Recognition of a saxiphilin-like protein by a nanobody

A tyrosine, set in a loop just after two glycines, is the landmark of the site examined here on the saxiphilin-like protein of the spider Argiope bruennichi. Near it lie a lysine-bearing helix and strands that carry phenylalanines. All the structures and binding effects described are computed, and however reasonable they look, none has been measured.

Target sequence: MVLLVSFAFGNAETKCQENRQKAQQSQNIGGYVPQCDANGNYTKLQCVGSAGQCFCVDPSTGKFIKRATTSEECD

Starting nanobody: QVQLVESGGGLVQAGGSLRLSCAASGSSIKDYLMGWYRQAPGKQRELVAAIFSYIEPIYADSVKGRFTLSRDNAKNTVYLQMNSLKPEDTAVYYCNVWDDKIYWGQGTQVTVSS

Residues are numbered sequentially along each chain, not by an antibody scheme. Every replacement is in the binder, and each mutant is compared with its parent, the best design up to that point.

(1) I102F puts an aromatic ring into CDR3. The starting nanobody has no reliable placement on the target, so the contacts of I102 are unknown. Bearing this replacement, the binder is predicted to bind with about the same strength, and the parent stays. The mutant cannot be placed reliably either.

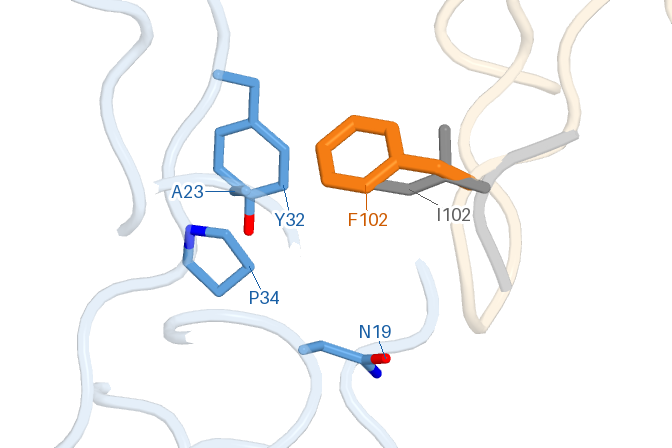
I102F near target N19, A23, Y32 and P34, with the parent laid onto the mutant's pose, the old side chain gray, the new one orange and target residues blue. Here and below, any dashes link polar atoms that lie close in one sampled model; the text follows the consensus of the predictions, so the two can differ.

(2) F52W/D100E enlarges a ring in CDR2 and lengthens an acid in CDR3, neither with known partners. By the model's reckoning, the mutant is about as good a binder as the parent, which is retained. Its position on the target remains uncertain.

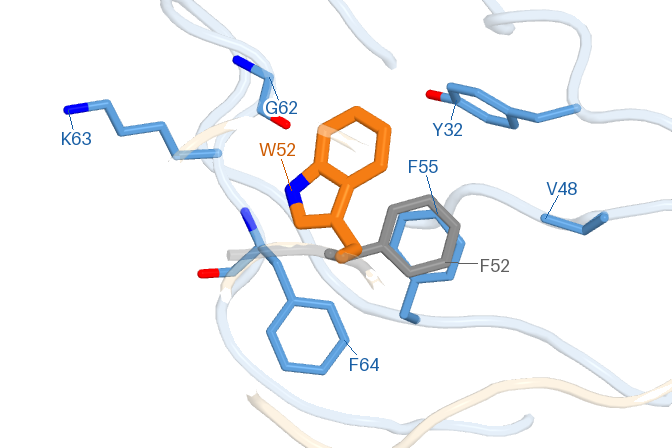
F52W with target Y32, V48, F55, G62, K63 and F64.

(3) L33S/I58L alters two aliphatic residues, in CDR1 and CDR2, whose contacts are undefined. When the pair goes in, predicted affinity falls, and both are dropped. Serine offers less nonpolar surface than leucine, but no dependable structure ties the loss to either replacement.

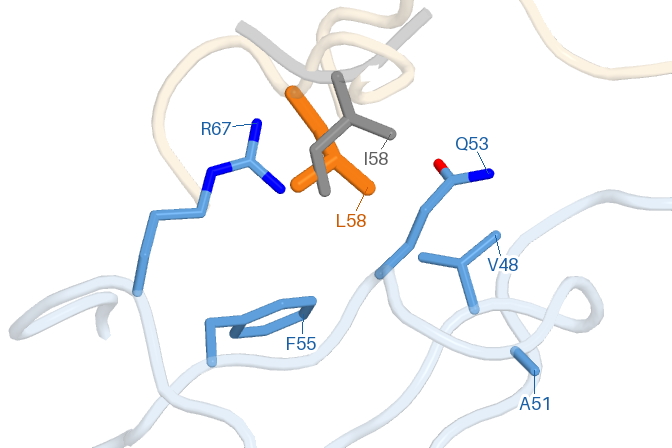
I58L with target V48, A51, Q53, F55 and R67.

(4) I55A trims a CDR2 side chain, also without assigned partners, to a methyl group. The change seems to do little to predicted binding and is not kept. The binder still has no settled orientation.

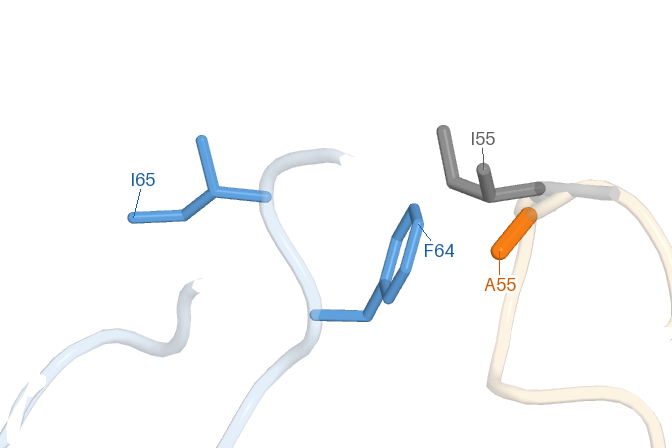
I55A with target F64 and I65.

(5) Y32N exchanges the binder's own Y32, a CDR1 residue with no established contacts, for a small amide. So altered, the binder is predicted to bind more strongly and becomes the parent. It now takes up a defined position, with N32 hydrogen-bonded to target K63. A compact acceptor may fit beside this lysine better than a bulky phenol does.

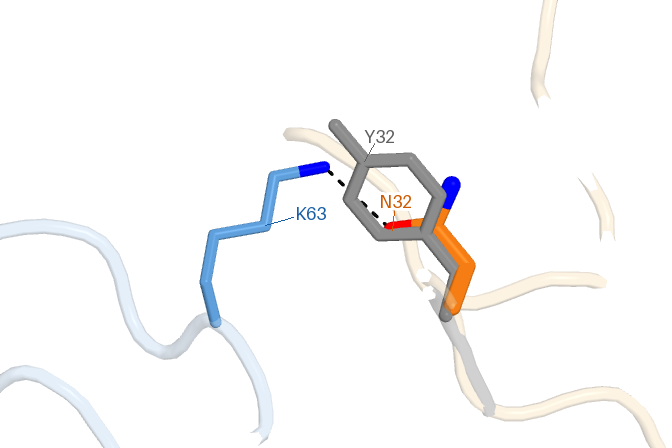
Y32N near target K63, with the parent laid onto the mutant's pose.

(6) L33W/F52L enlarges the leucine that rests on target Y32 and removes the ring that lies against target F55 and F64. The model rates the mutant a weaker binder than the parent, and it is discarded. The defined placement is lost. Crowding at 33 or loss of aromatic packing at 52 could each be responsible.

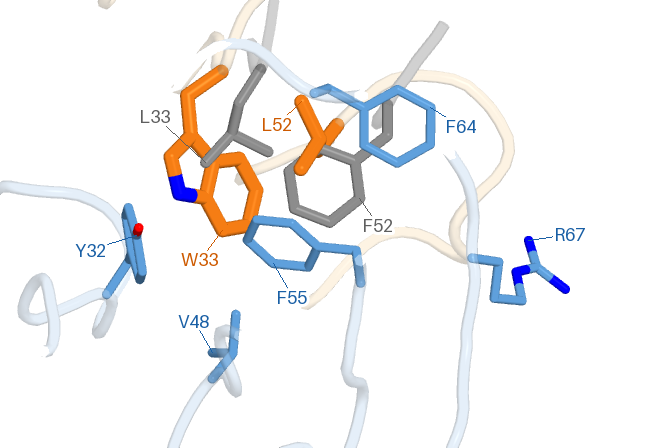
L33W/F52L with target Y32, V48, F55, F64 and R67.

(7) K101D reverses the charge of a CDR3 lysine that sits close to target K22. With the acid in place, predicted affinity rises, and the replacement is carried forward. D101 forms a salt bridge with that same target lysine, so the likely reason is that a repulsion has become an attraction.

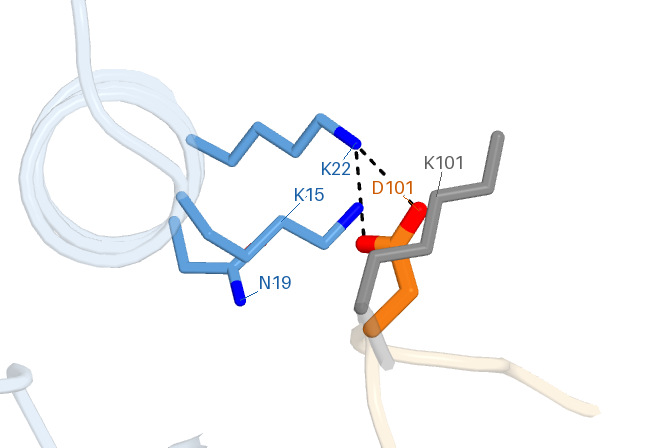
K101D with target K15, N19 and K22.

(8) I102F is made in a parent whose isoleucine leans on target K22. The change appears to hurt predicted binding and is dropped. The ring meets target N19, A23, Y32 and P34 instead, while binder W98 trades target A23 for Y42. These broader contacts do not by themselves explain the decline.

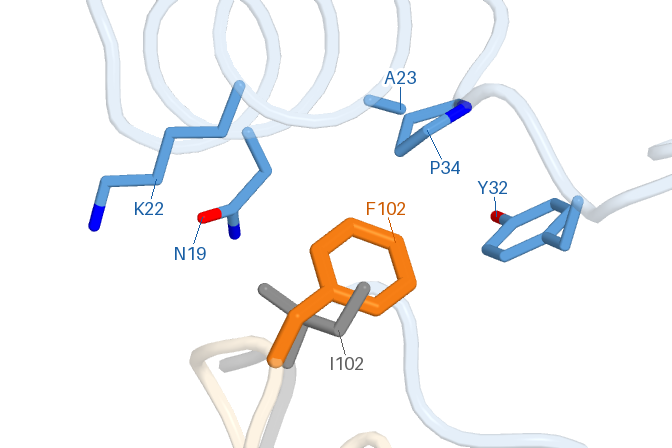
I102F with target N19, K22, A23, Y32 and P34.

(9) D100E/I102F combines the same ring with a longer acid at 100, where the aspartate has a backbone hydrogen bond to target N19. Carrying both, the binder is expected to bind less strongly, so the parent stands. E100 forms a salt bridge with target K15, F102 touches target K22 and A23, and binder W98 shifts as before. An added ion pair evidently does not guarantee a net gain.

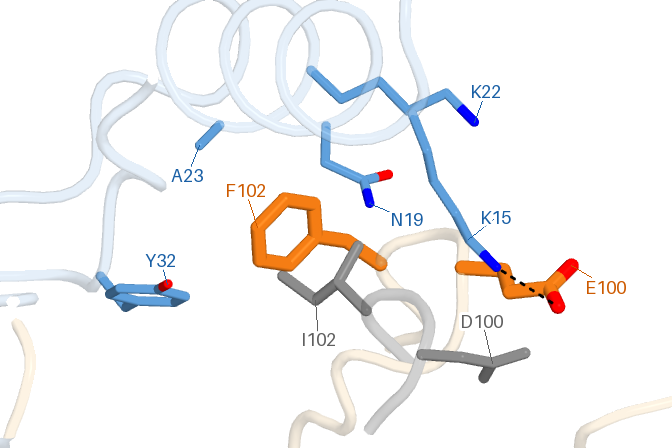
D100E/I102F with target K15, N19, K22, A23 and Y32.

(10) L33I moves the branch point of the side chain that contacts target Y32. By the model's estimate, the mutant binds more weakly than the parent, and leucine stays. I33 keeps that contact and adds target F55, so no lost partner accounts for the result. Branching next to the backbone may suit this position poorly.

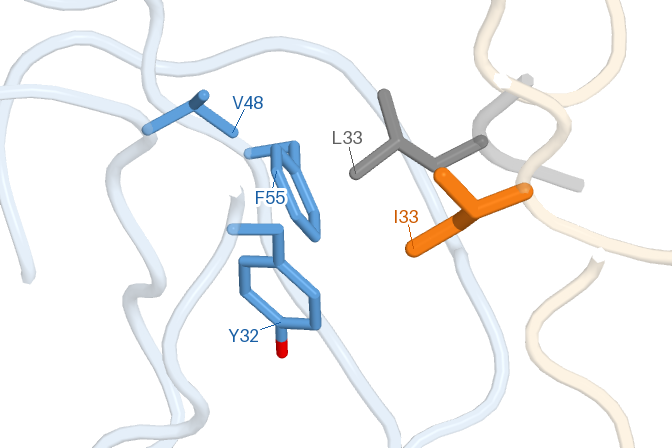
L33I with target Y32, V48 and F55.

(11) I58T puts a smaller, polar residue where isoleucine covers target V48 and Q53. When threonine goes in, computed affinity roughly holds, and the parent is unchanged. T58 only grazes target Q53, which suggests that the packing given up contributes little.

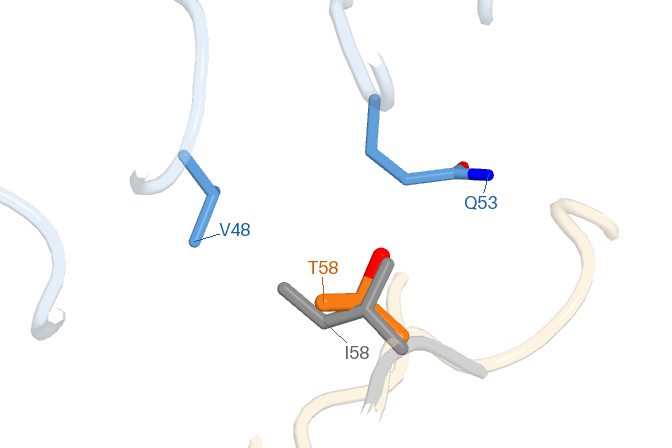
I58T with target V48 and Q53.

(12) I55A/D100E shortens an isoleucine with no persistent target contact and lengthens the aspartate bonded to target N19. The pair seems to help predicted binding, and both are kept. A55 touches target R67, and E100 retains the backbone bond while lying along target T61 and K63. Binder L33 gains target F64 as binder S53 loses it, and binder F52 extends to target I65 and K66. The loops may sit more snugly on the strands, although neither replacement can be credited alone.

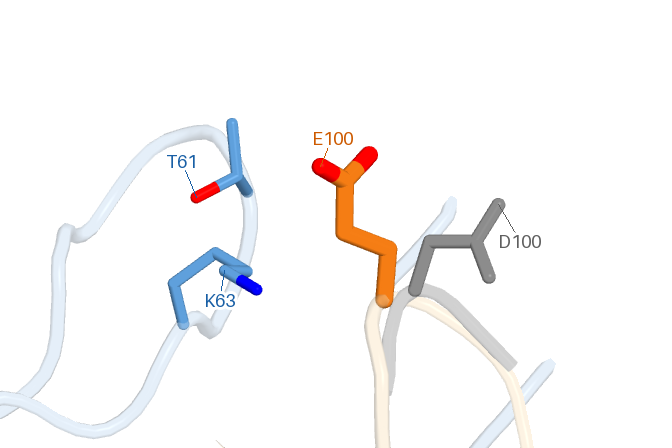
D100E with target T61 and K63.

(13) K30R/S53G changes a residue in CDR1 and another in CDR2, neither in lasting contact with the target. Bearing both, the binder is predicted to bind more strongly and takes over as parent. The new residues also lack steady contacts, but binder E56 gains a backbone hydrogen bond to target Q53, and binder Q44 loses its bond to the backbone of target Q27. Glycine might let CDR2 relax, though the contacts leave the cause open.

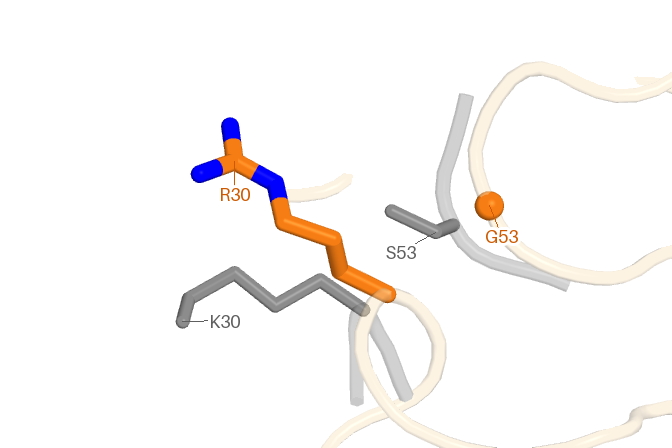
K30R/S53G, with no target residue near enough to be drawn.

(14) F52Y/E100H adds a hydroxyl to the ring seated on target F55, F64, I65 and K66, and replaces the glutamate beside target T61 and K63. The model judges this mutant a far weaker binder, and it is rejected. Y52 bonds to the backbone of target F64 but leaves K66, while H100 keeps only the backbone bond to target N19. Among other shifts, binder D99 loses its salt bridge with target K63. Disruption around that lysine plausibly contributes to the large decline.

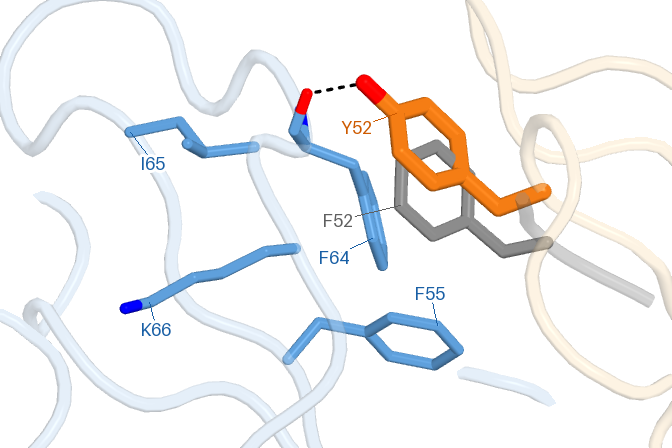
F52Y with target F55, F64, I65 and K66.

(15) F52Y now comes alone, starting from the same contacts with the target's strands. With tyrosine in the binder, predicted affinity falls, and phenylalanine stays. Y52 hydrogen-bonds to the backbone of target F64 and I65 but again leaves K66. The new bonds may not repay the cost of stripping water from the hydroxyl. The loss is smaller than in mutant 14, implying that E100H adds a penalty there.

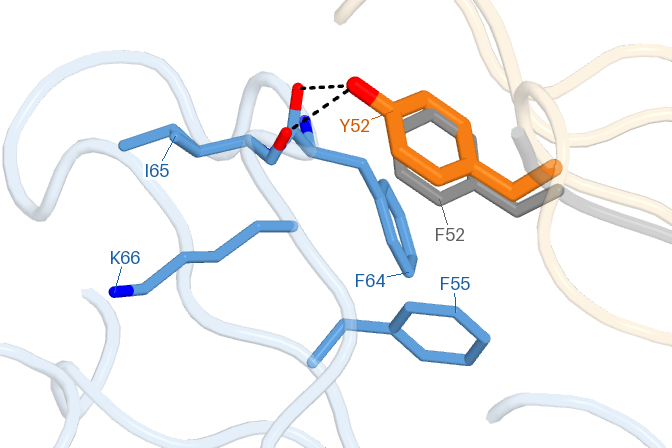
F52Y beside target F55, F64, I65 and K66.

(16) F52H sets a smaller, more polar ring on that same patch of the target. This change seems to weaken modelled binding and is not adopted. H52 holds target F55 and F64 but loses I65 and K66, and binder L33 parts from target F64. Together with the tyrosine result, this suggests a preference for a wholly nonpolar ring.

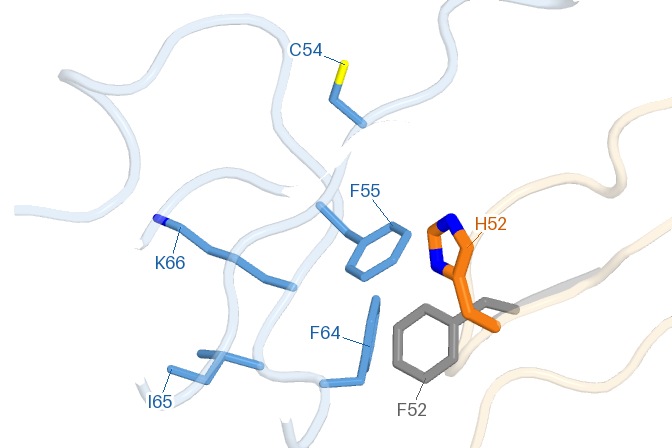
F52H with target C54, F55, F64, I65 and K66.

(17) Y54D/I102F replaces a CDR2 tyrosine that has no stable partner and an isoleucine that by now only brushes target K22. With both, the binder is predicted to bind more strongly and becomes the parent. D54 makes no regular contact, whereas F102 nestles among target N19, K22, A23, Y32 and P34. Binder W98 gains target Y42 and a hydrogen bond to the backbone of target G62, and binder Q44 recovers its bond to target Q27. Since I102F fares worse in mutants 8 and 9, the gain may reflect the intervening replacements, Y54D, or both.

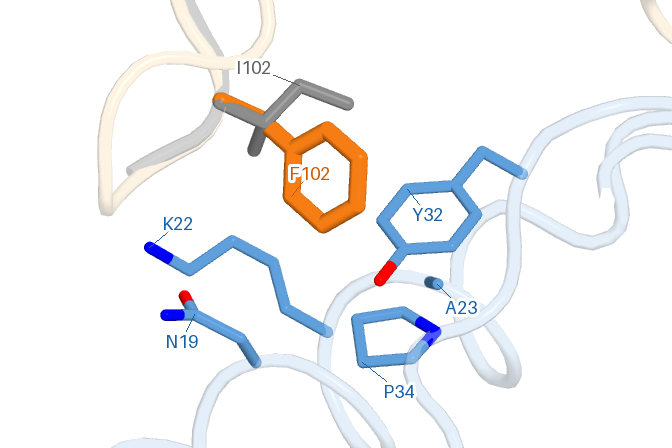
I102F among target N19, K22, A23, Y32 and P34.

(18) F102Y adds a hydroxyl to the ring lodged between the target's helix and its Y32 loop. By the model's reckoning, the mutant is a weaker binder, and F102 remains. Y102 keeps the same neighbors and bonds to the backbone of target Y32. Binder Q44 gains a bond to target Q27, but binder W98 no longer packs against target G62. As at 52, burying a hydroxyl may cost more than its bond returns.

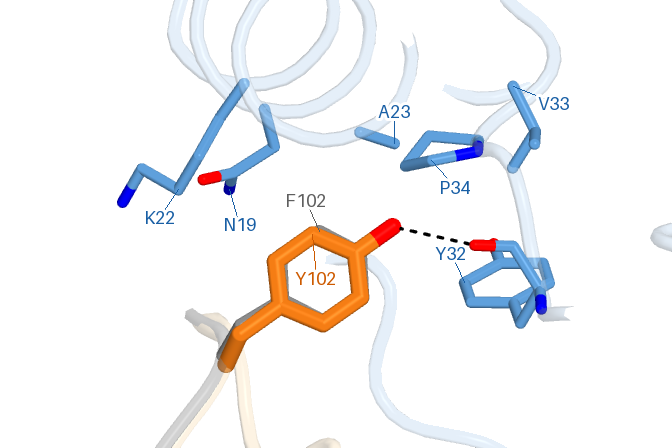
F102Y with target N19, K22, A23, Y32, V33 and P34.

(19) F52Y/E100P changes the ring on target F55, F64 and I65 together with the glutamate along target T61 and K63. When both go in, predicted affinity falls steeply, and the parent is retained. Y52 exchanges target I65 for R67, and P100 preserves only the backbone bond to target N19. Binder A55 loses target F55, and binder E56 its bond to target Q53. Lost packing and charge at 100, perhaps with a stiffer loop, probably compound the tyrosine penalty.

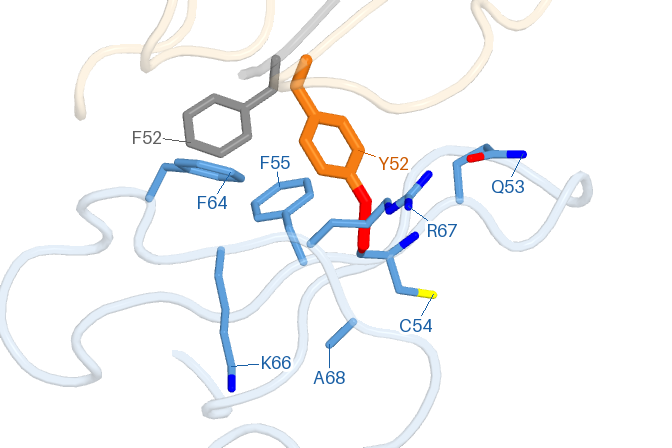
F52Y with target Q53, F55, F64, K66 and R67.

The best design overall is mutant 17, which carries K30R/Y32N/S53G/Y54D/I55A/D100E/K101D/I102F. Its interface is modelled with confidence, and it is predicted to bind far better than the starting nanobody.

Final sequence: QVQLVESGGGLVQAGGSLRLSCAASGSSIRDNLMGWYRQAPGKQRELVAAIFGDAEPIYADSVKGRFTLSRDNAKNTVYLQMNSLKPEDTAVYYCNVWDEDFYWGQGTQVTVSS

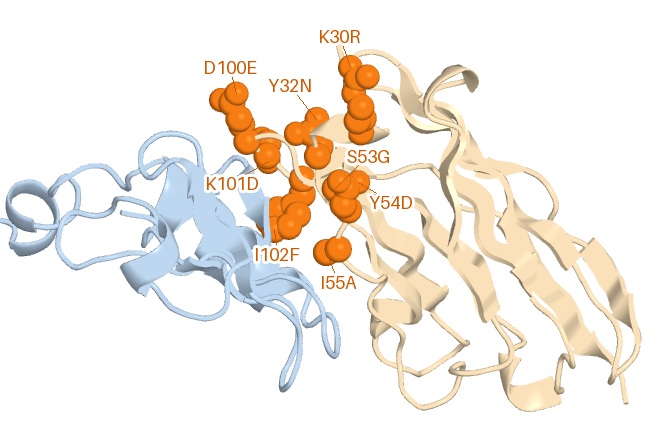
The final complex, with the target pale blue, the binder pale orange and the side chains that differ from the start as orange spheres.

The predictions favor a binder that covers two nonpolar areas of this target. Binder F52 lies on target F55, F64 and I65, while binder W98 and F102 gather around target Y32 and P34, with binder L33 spanning target Y32 and F64. Phenylalanine at 102 is favored only in the later background and in company with D54. Framework residues 37 and 44 to 47, never varied, hold the target loop from Q27 to G31.

Beside the target's lysines, the predictions favor acids and small acceptors: binder D101 for target K22, and binder N32, D99 and E100 around target K63. Small residues at binder 53 and 55 accompany predicted gains, though only in paired replacements, and 58 tolerates threonine. The features to avoid, by the same calculations, are a positive charge at 101, tyrosine at 32, isoleucine at 33, probably histidine or proline at 100, and polar rings at 52 or 102, even when they offer a new hydrogen bond.